Mutations at the interface of a nanobody designed against a cyanobacterial toxin

The starting design is a 124-residue nanobody (VHH) with the sequence: QVQLVESGGGLVQAGGSLKVSCAASGRPIRLHEVAWFRQAPGKEREFVSGIRRNDKTEYADSVKGRFTISRDNTKNTVSLQMDSLKPEDTAVYYCAAYLGRLRNLDIESRYSYWGQGTQVTVSS

Its target is the cytotoxic translational repressor of a toxin-antitoxin stability system from Cyanobacteriota, possibly a single domain of that protein: MATRYHLKVHPKVTSEDVHILPEDLKTDFEEIFKPVLQEDPHKCDFLPWHNLTGGLQNYRALEIEWEGDPNAYRLVYRICEKPAPKRVEILSFAEHDPAYEKAKERLRRRRNK

Computed backbone of the complex, before any changes:
Amino acid sequence: MATRYHLKVHPKVTSEDVHILPEDLKTDFEEIFKPVLQEDPHKCDFLPWHNLTGGLQNYRALEIEWEGDPNAYRLVYRICEKPAPKRVEILSFAEHDPAYEKAKERLRRRRNK
Amino acid sequence: QVQLVESGGGLVQAGGSLKVSCAASGRPIRLHEVAWFRQAPGKEREFVSGIRRNDKTEYADSVKGRFTISRDNTKNTVSLQMDSLKPEDTAVYYCAAYLGRLRNLDIESRYSYWGQGTQVTVSS
Repeated sequence: MATRYHLKVHPKVTSEDVHILPEDLKTDFEEIFKPVLQEDPHKCDFLPWHNLTGGLQNYRALEIEWEGDPNAYRLVYRICEKPAPKRVEILSFAEHDPAYEKAKERLRRRRNK
Repeated sequence: QVQLVESGGGLVQAGGSLKVSCAASGRPIRLHEVAWFRQAPGKEREFVSGIRRNDKTEYADSVKGRFTISRDNTKNTVSLQMDSLKPEDTAVYYCAAYLGRLRNLDIESRYSYWGQGTQVTVSS
């Protein structure tokens, strides 16, 4: 039985991003996206995702459909196998462009020495 | 992941009724959009009915008014009540599921999980 990944959710996902999501996506965050990433963040239970580049190199985005638009929302995350415990770091969850903008800013602040 | 198993198929006289069920395991069925498709011999698989996570239902024109799709989240099942059956309803019936939300329920390539199918035969 494979060990679940820990979740490390960026504080601003909780304090900002979640509050402006449609209610159904708040529910989906807790009941679909978090569990799927904890169980197997590589396969994501066949949810669509893609690798990111540039300022978000080594990050991935879940592609989240809303009201018929498959490009409406993005959940930006990274899979960390080392050091233990293995974890998924969630950096943003928002509409398409804001998701990437927020993720880049949050990552830049983290890397600021 | 979700696993789907259909049951309830059989032989029925024209004008009769039959209920087929799709039992889910692994993940709660309530997290999925679910549809029934059917395939008759020599024909392409076609959409029959679907139920969204928000309980909205859709039906192919050929079955409207005769078939009723329902979901029981407690039993983790989706069912299709088929009334006023006709010989042309004879087919293997498949349930299919997608984790999340779909724009269109009637596009079979969007569904990630499929049951093995259950045979429904309607005799004249």

All structures and binding outcomes here are computed, and none has been measured. Residues are numbered sequentially along each chain, not by an antibody scheme.

The nanobody sits across an acidic surface of helices and loops. Its arginines form salt bridges, R27 with target E39 and D45, R30 with E31, R53 with D28, R101 with D24 and D28, and R110 with E65. Binder L31 and L99 rest against target I32, and binder Q1 and Y113 meet the target loop carrying D45 and F46. Each mutant is compared with the reference, the best design up to that point.

One would expect the R101Y/R103T mutant, altered in CDR3, to bind about as tightly as the reference. Y101 gives up the salt bridges but hydrogen-bonds to target D28 and lies against L25, F33, I64 and E65. T103 touches target E65 without the backbone hydrogen bond that R103 made to it. The pose shifts, and the new contacts may offset the lost ones. The reference is unchanged.

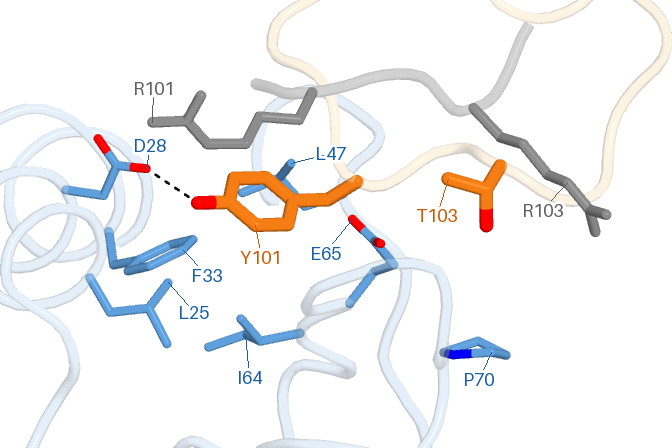
R101Y/R103T near target D28, F33 and E65, with the old binder laid onto the new pose, old side chains in gray, new ones in orange and target residues in blue. Dashes in these pictures mark polar contacts in a single prediction; a bond that most other predictions lack is treated as absent in the text.

Y113Q, in CDR3, appears to have little effect on predicted binding. The tyrosine hydrogen-bonds to target D45 and leans on F46, whereas the glutamine only grazes F46. Those contacts seem dispensable in this design, and the reference keeps Y113.

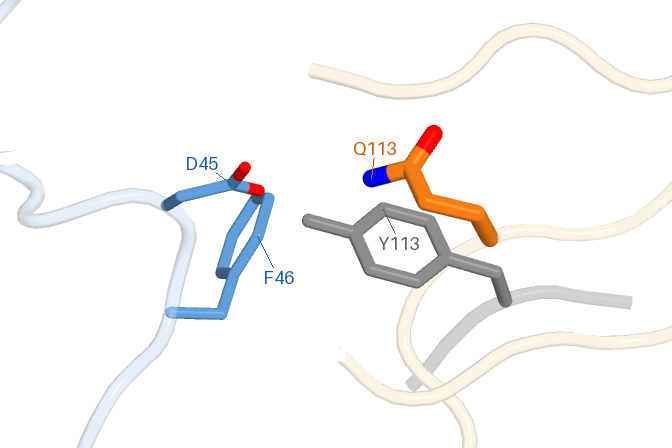
Y113Q beside target D45 and F46.

After R101H/L102K in CDR3, the modelled binder likely binds far more loosely. R101 had paired with target D24 and D28 and rested on W66, while L102 only brushed E65. The mutant cannot be placed reliably on the target. A short, mostly neutral histidine may be a poor substitute for arginine, but the mutations cannot be separated, and both are dropped.

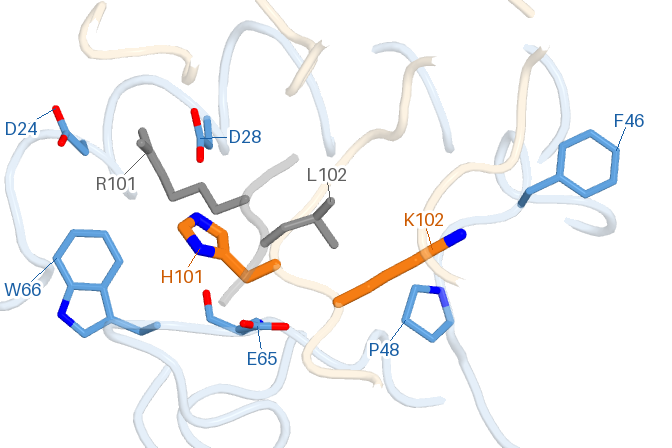
R101H/L102K laid onto the earlier design's pose, near target D24, D28, E65 and W66.

The R53A mutant is predicted to show weaker binding than the reference. This CDR2 arginine forms a salt bridge with target D28, and alanine keeps no lasting contact. The charge pair probably contributes even though binder R101 also reaches D28, so R53 stays.

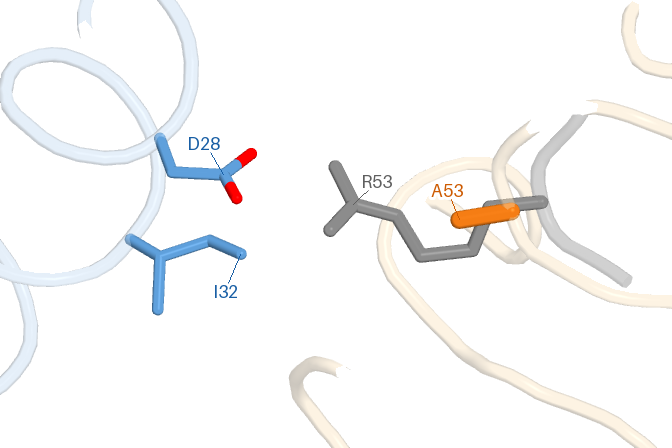
R53A near target D28 and I32.

The model says G100K, in CDR3, greatly weakens the interface. The glycine lightly touches target I32, and the lysine mutant has no dependable pose. Although a positive charge might suit an acidic target, this spot may lack room for a long side chain, or the loop may need glycine's flexibility. G100 is retained.

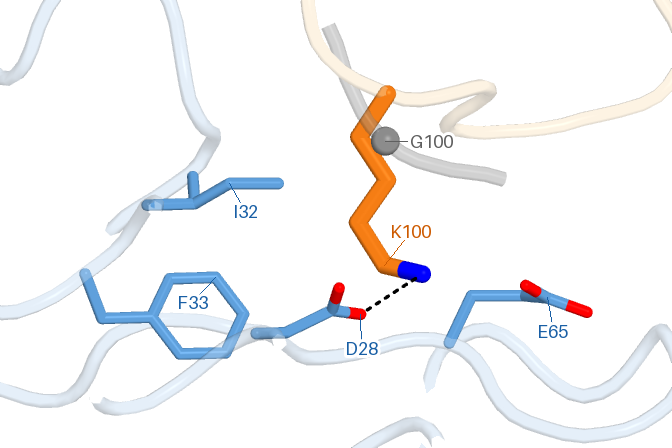
G100K among target D28, I32, F33 and E65.

One would expect the R103Y mutant to bind more tightly than the reference. R103 touches target G68 and makes a backbone hydrogen bond to E65, but forms no salt bridge. Y103 lies against both E67 and G68, suggesting that a flat ring covers this target loop better than a flexible charged chain. This mutant becomes the reference.

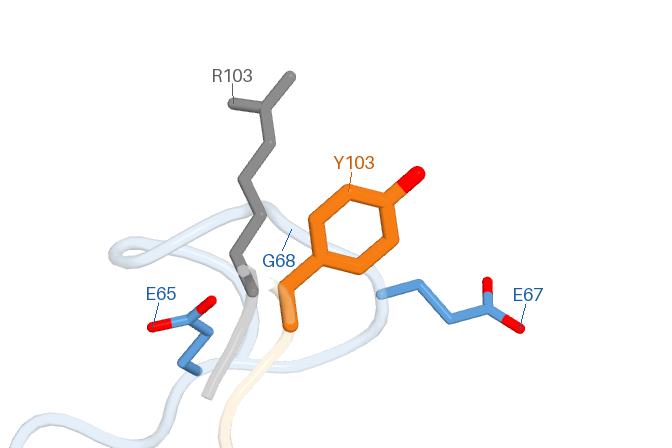
R103Y beside target E65, E67 and G68.

R27D/R53E appears to impair predicted binding severely. R27 in CDR1 had bridged target E39 and D45, and R53 had paired with D28. No reliable pose emerges for the mutant, plausibly because both sites now present acid to acid. Neither mutation is kept.

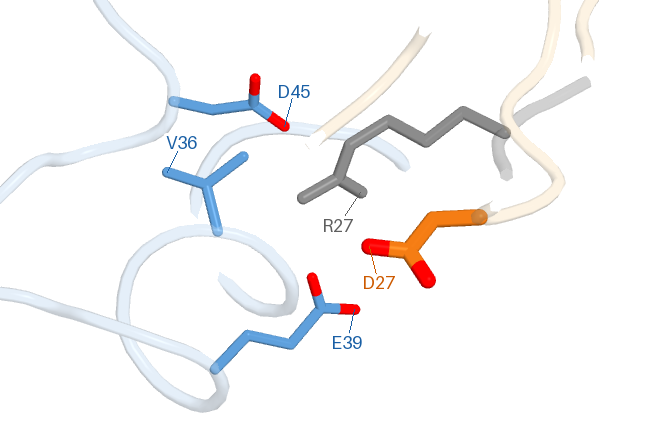
R27D laid onto the earlier design's pose, near target V36, E39 and D45.

After L99T/R101H in CDR3, the binder is expected to bind much more loosely. T99 still touches target I32 but loses the leucine's contact with D45. H101 hydrogen-bonds to target D24 and touches W66, but the salt bridges to D24 and D28 are gone. Reduced hydrophobic bulk and lost charge pairing could both contribute, and the pair is discarded.

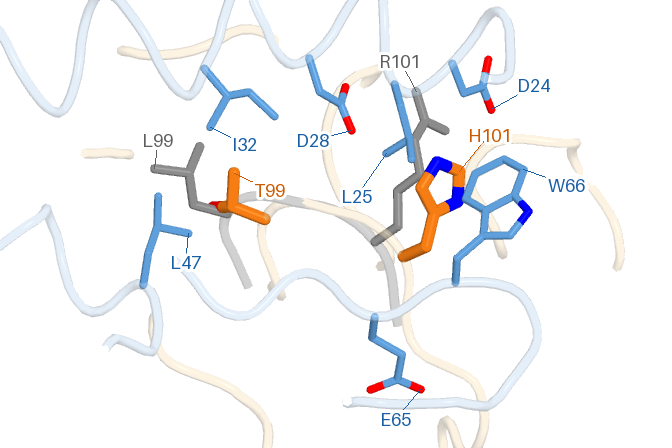
L99T/R101H near target D24, D28, I32 and W66.

The D55G/E58N mutant is predicted to show stronger binding than the reference. Neither CDR2 position holds a persistent target contact before or after, so contacts do not explain the gain. Removing two negative charges may ease the approach to an acidic surface. Both mutations pass into the new reference.

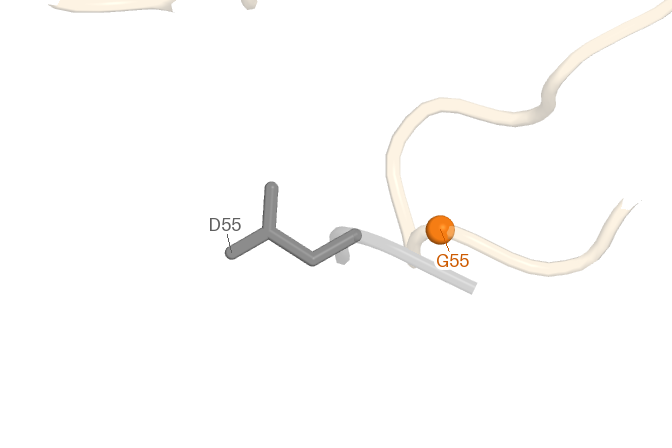
D55G, with no target residue close enough to be drawn.

The model says L99F/Y103L weakens the interface sharply. In the reference, L99 fits against target I32, D45 and L47, while Y103 covers E67 and G68 and makes a backbone hydrogen bond to E65. The mutant finds no convincing placement. Phenylalanine may crowd the first site, or leucine may cover the second poorly. Both mutations are set aside.

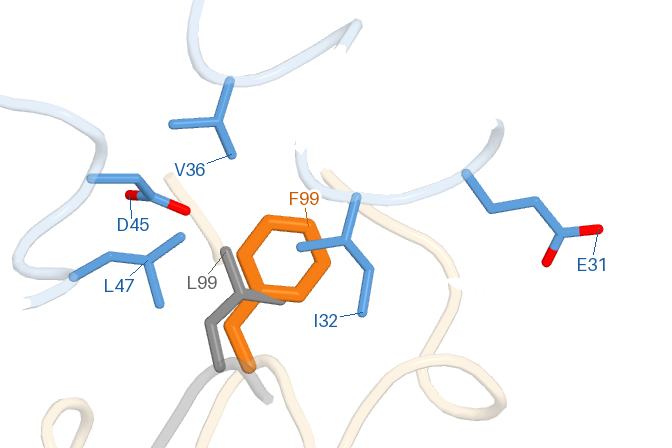
L99F among target I32, V36, D45 and L47.

One would expect the R52Q/D106E mutant, altered in CDR2 and CDR3, to bind more tightly than the reference. Neither position contacts the target consistently in either design, leaving the gain unexplained. The pair removes a positive charge, so a more positive binder is not automatically favored. This mutant is the new reference.

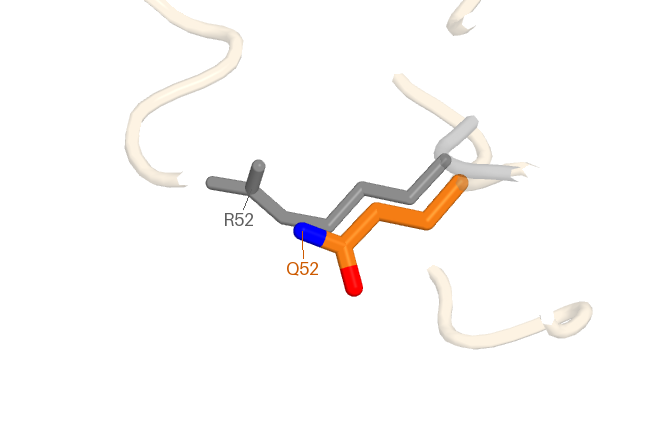
R52Q, with no target residue near enough to be drawn.

R110E, in CDR3, appears to impair modelled binding greatly. The salt bridge to target E65 disappears, and the glutamate finds no stable partner. Binder R101 now pairs with E65, losing its bridge to target D28, and binder L99 loses touch with target L47. The charge reversal thus seems to disturb other parts of the loop, and R110 stays.

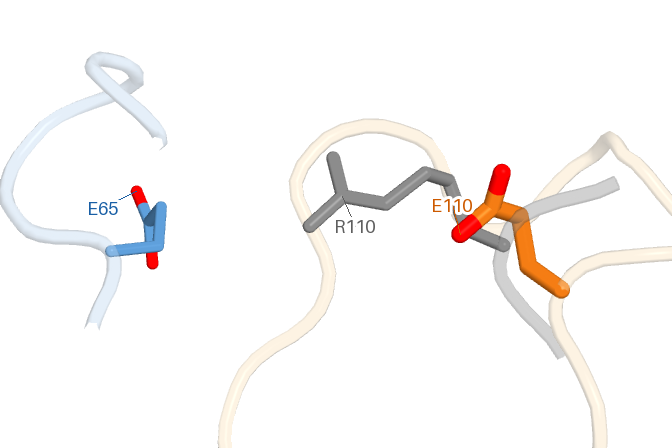
R110E near target E65.

After L31K in CDR1, the modelled binder likely binds far more loosely. The lysine hydrogen-bonds to the backbone of target E31 but abandons the leucine's contact with I32, and binder R101 comes away from target W66. A polar bond apparently cannot replace this hydrophobic contact, so L31 is kept.

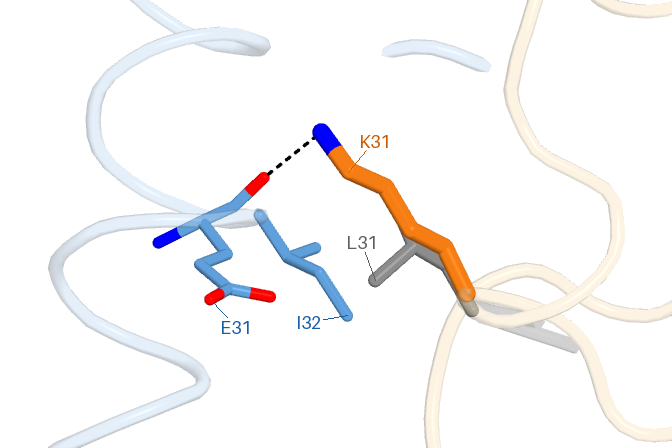
L31K beside target E31 and I32.

The R27G/L31M mutant is predicted to show much weaker binding than the reference. G27 loses the salt bridges to target E39 and D45, while M31 preserves contact with I32 and also touches E31. Binder L99 no longer reaches target L47. Losing the arginine is the likelier cause, although neither mutation is tested alone, and neither is adopted.

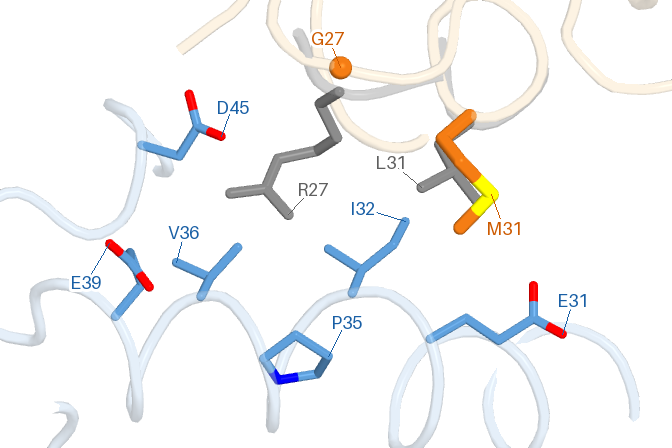
R27G/L31M near target E31, I32, E39 and D45.

The model says L99V/G100D weakens the interface substantially. V99 keeps contact with target D45 and L47 but not I32. D100 touches target F33 and brings its negative charge close to D28. Binder Y103 gains contacts along the target loop but loses its backbone hydrogen bond to E65. Repulsion and a shorter hydrophobic side chain may both matter, and the reference stands.

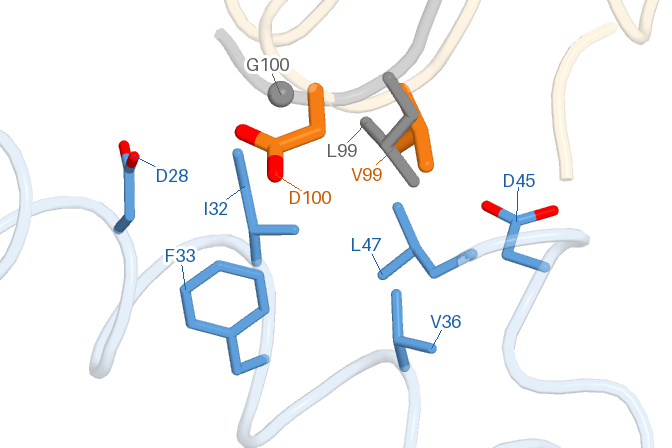
L99V/G100D among target D28, I32, F33, D45 and L47.

One would expect the G100I/S112M mutant, altered in CDR3, to bind far more weakly than the reference. I100 gains hydrophobic contact with target I32, F33 and L47, and M112 rests on F46 as the serine did. However, binder R101 fits less closely against target D24, and binder Y103 loses its backbone hydrogen bond to E65. Bulk at position 100 may displace the loop, consistent with G100K. The pair is not carried forward.

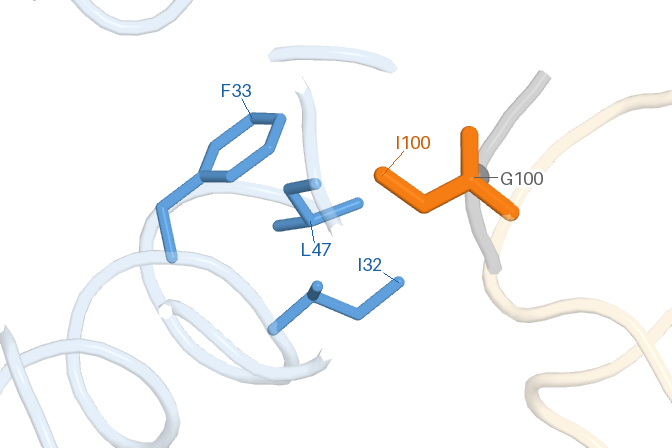
G100I against target I32, F33 and L47.

R101E/Y113E appears to impair predicted binding heavily, and the mutant's pose is uncertain. It places acids where R101 had paired with target D24 and D28 and where Y113 had hydrogen-bonded to D45. Repulsion is plausible at both sites, including position 113, which earlier tolerated neutral glutamine. Both mutations are dropped.

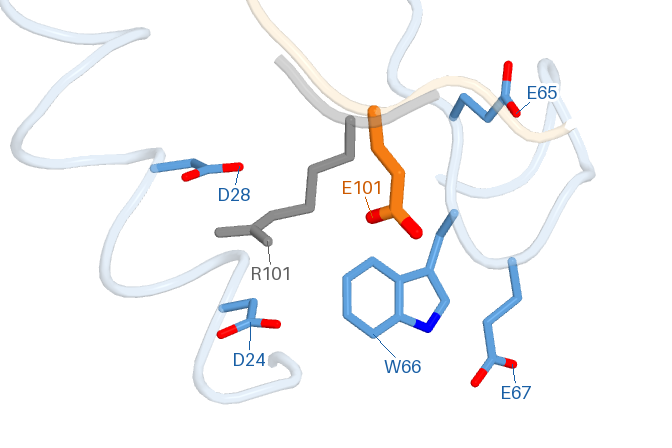
R101E laid onto the earlier design's pose, near target D24, D28, E65 and W66.

After S112Y, the binder is expected to bind much as before. Serine and tyrosine both lie against target F46, and the larger ring brings no evident benefit. The reference keeps S112.

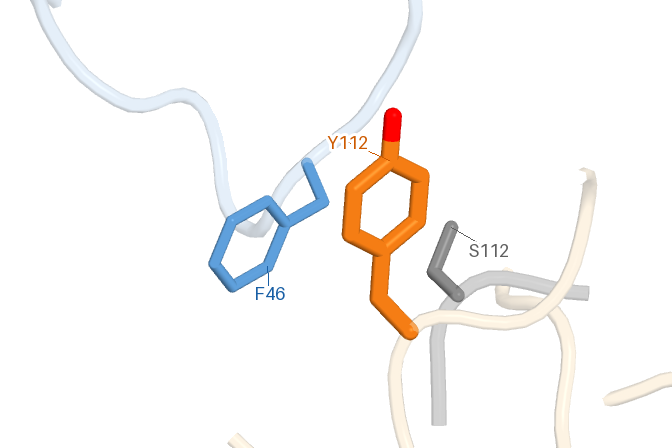
S112Y beside target F46.

The best design overall carries R52Q/D55G/E58N/R103Y/D106E. It has a confidently modelled interface and is predicted to bind far better than the starting design. Its sequence is: QVQLVESGGGLVQAGGSLKVSCAASGRPIRLHEVAWFRQAPGKEREFVSGIQRNGKTNYADSVKGRFTISRDNTKNTVSLQMDSLKPEDTAVYYCAAYLGRLYNLEIESRYSYWGQGTQVTVSS

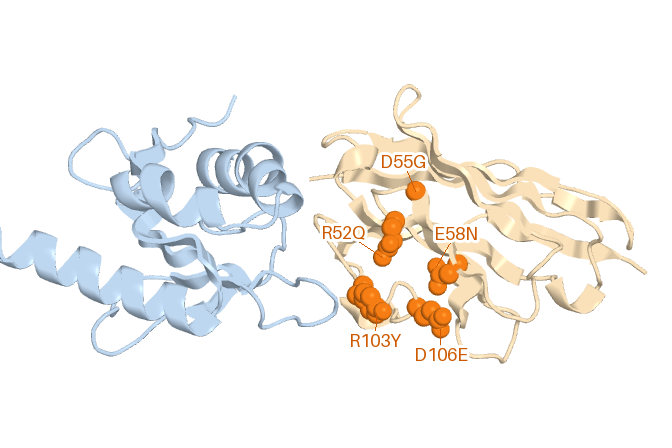
The final complex, with the target in pale blue, the binder in pale orange and side chains that differ from the start as orange spheres.

Against this target, the predictions favor arginines placed opposite specific acids: binder R27 at target E39 and D45, R53 at D28, R101 at D24 and D28, and R110 at E65. Single mutations support this for R53 and R110, while the evidence for R27 and R101 comes from pairs. Tyrosine can stand in at position 101 alongside T103, with a shifted pose. Binder R30 also pairs with target E31, but is never varied.

Between these charges, the predictions favor leucines at binder positions 31 and 99 against the hydrophobic patch around target I32, glycine at 100, and tyrosine at 103 over target E67 and G68. Binder positions 112 and 113 tolerate some neutral substitutions, and the pairs D55G/E58N and R52Q/D106E are predicted to help without direct contact. The changes to avoid are acids facing the target's acids, lysine in place of L31, and side chains at position 100, even ones that add contacts.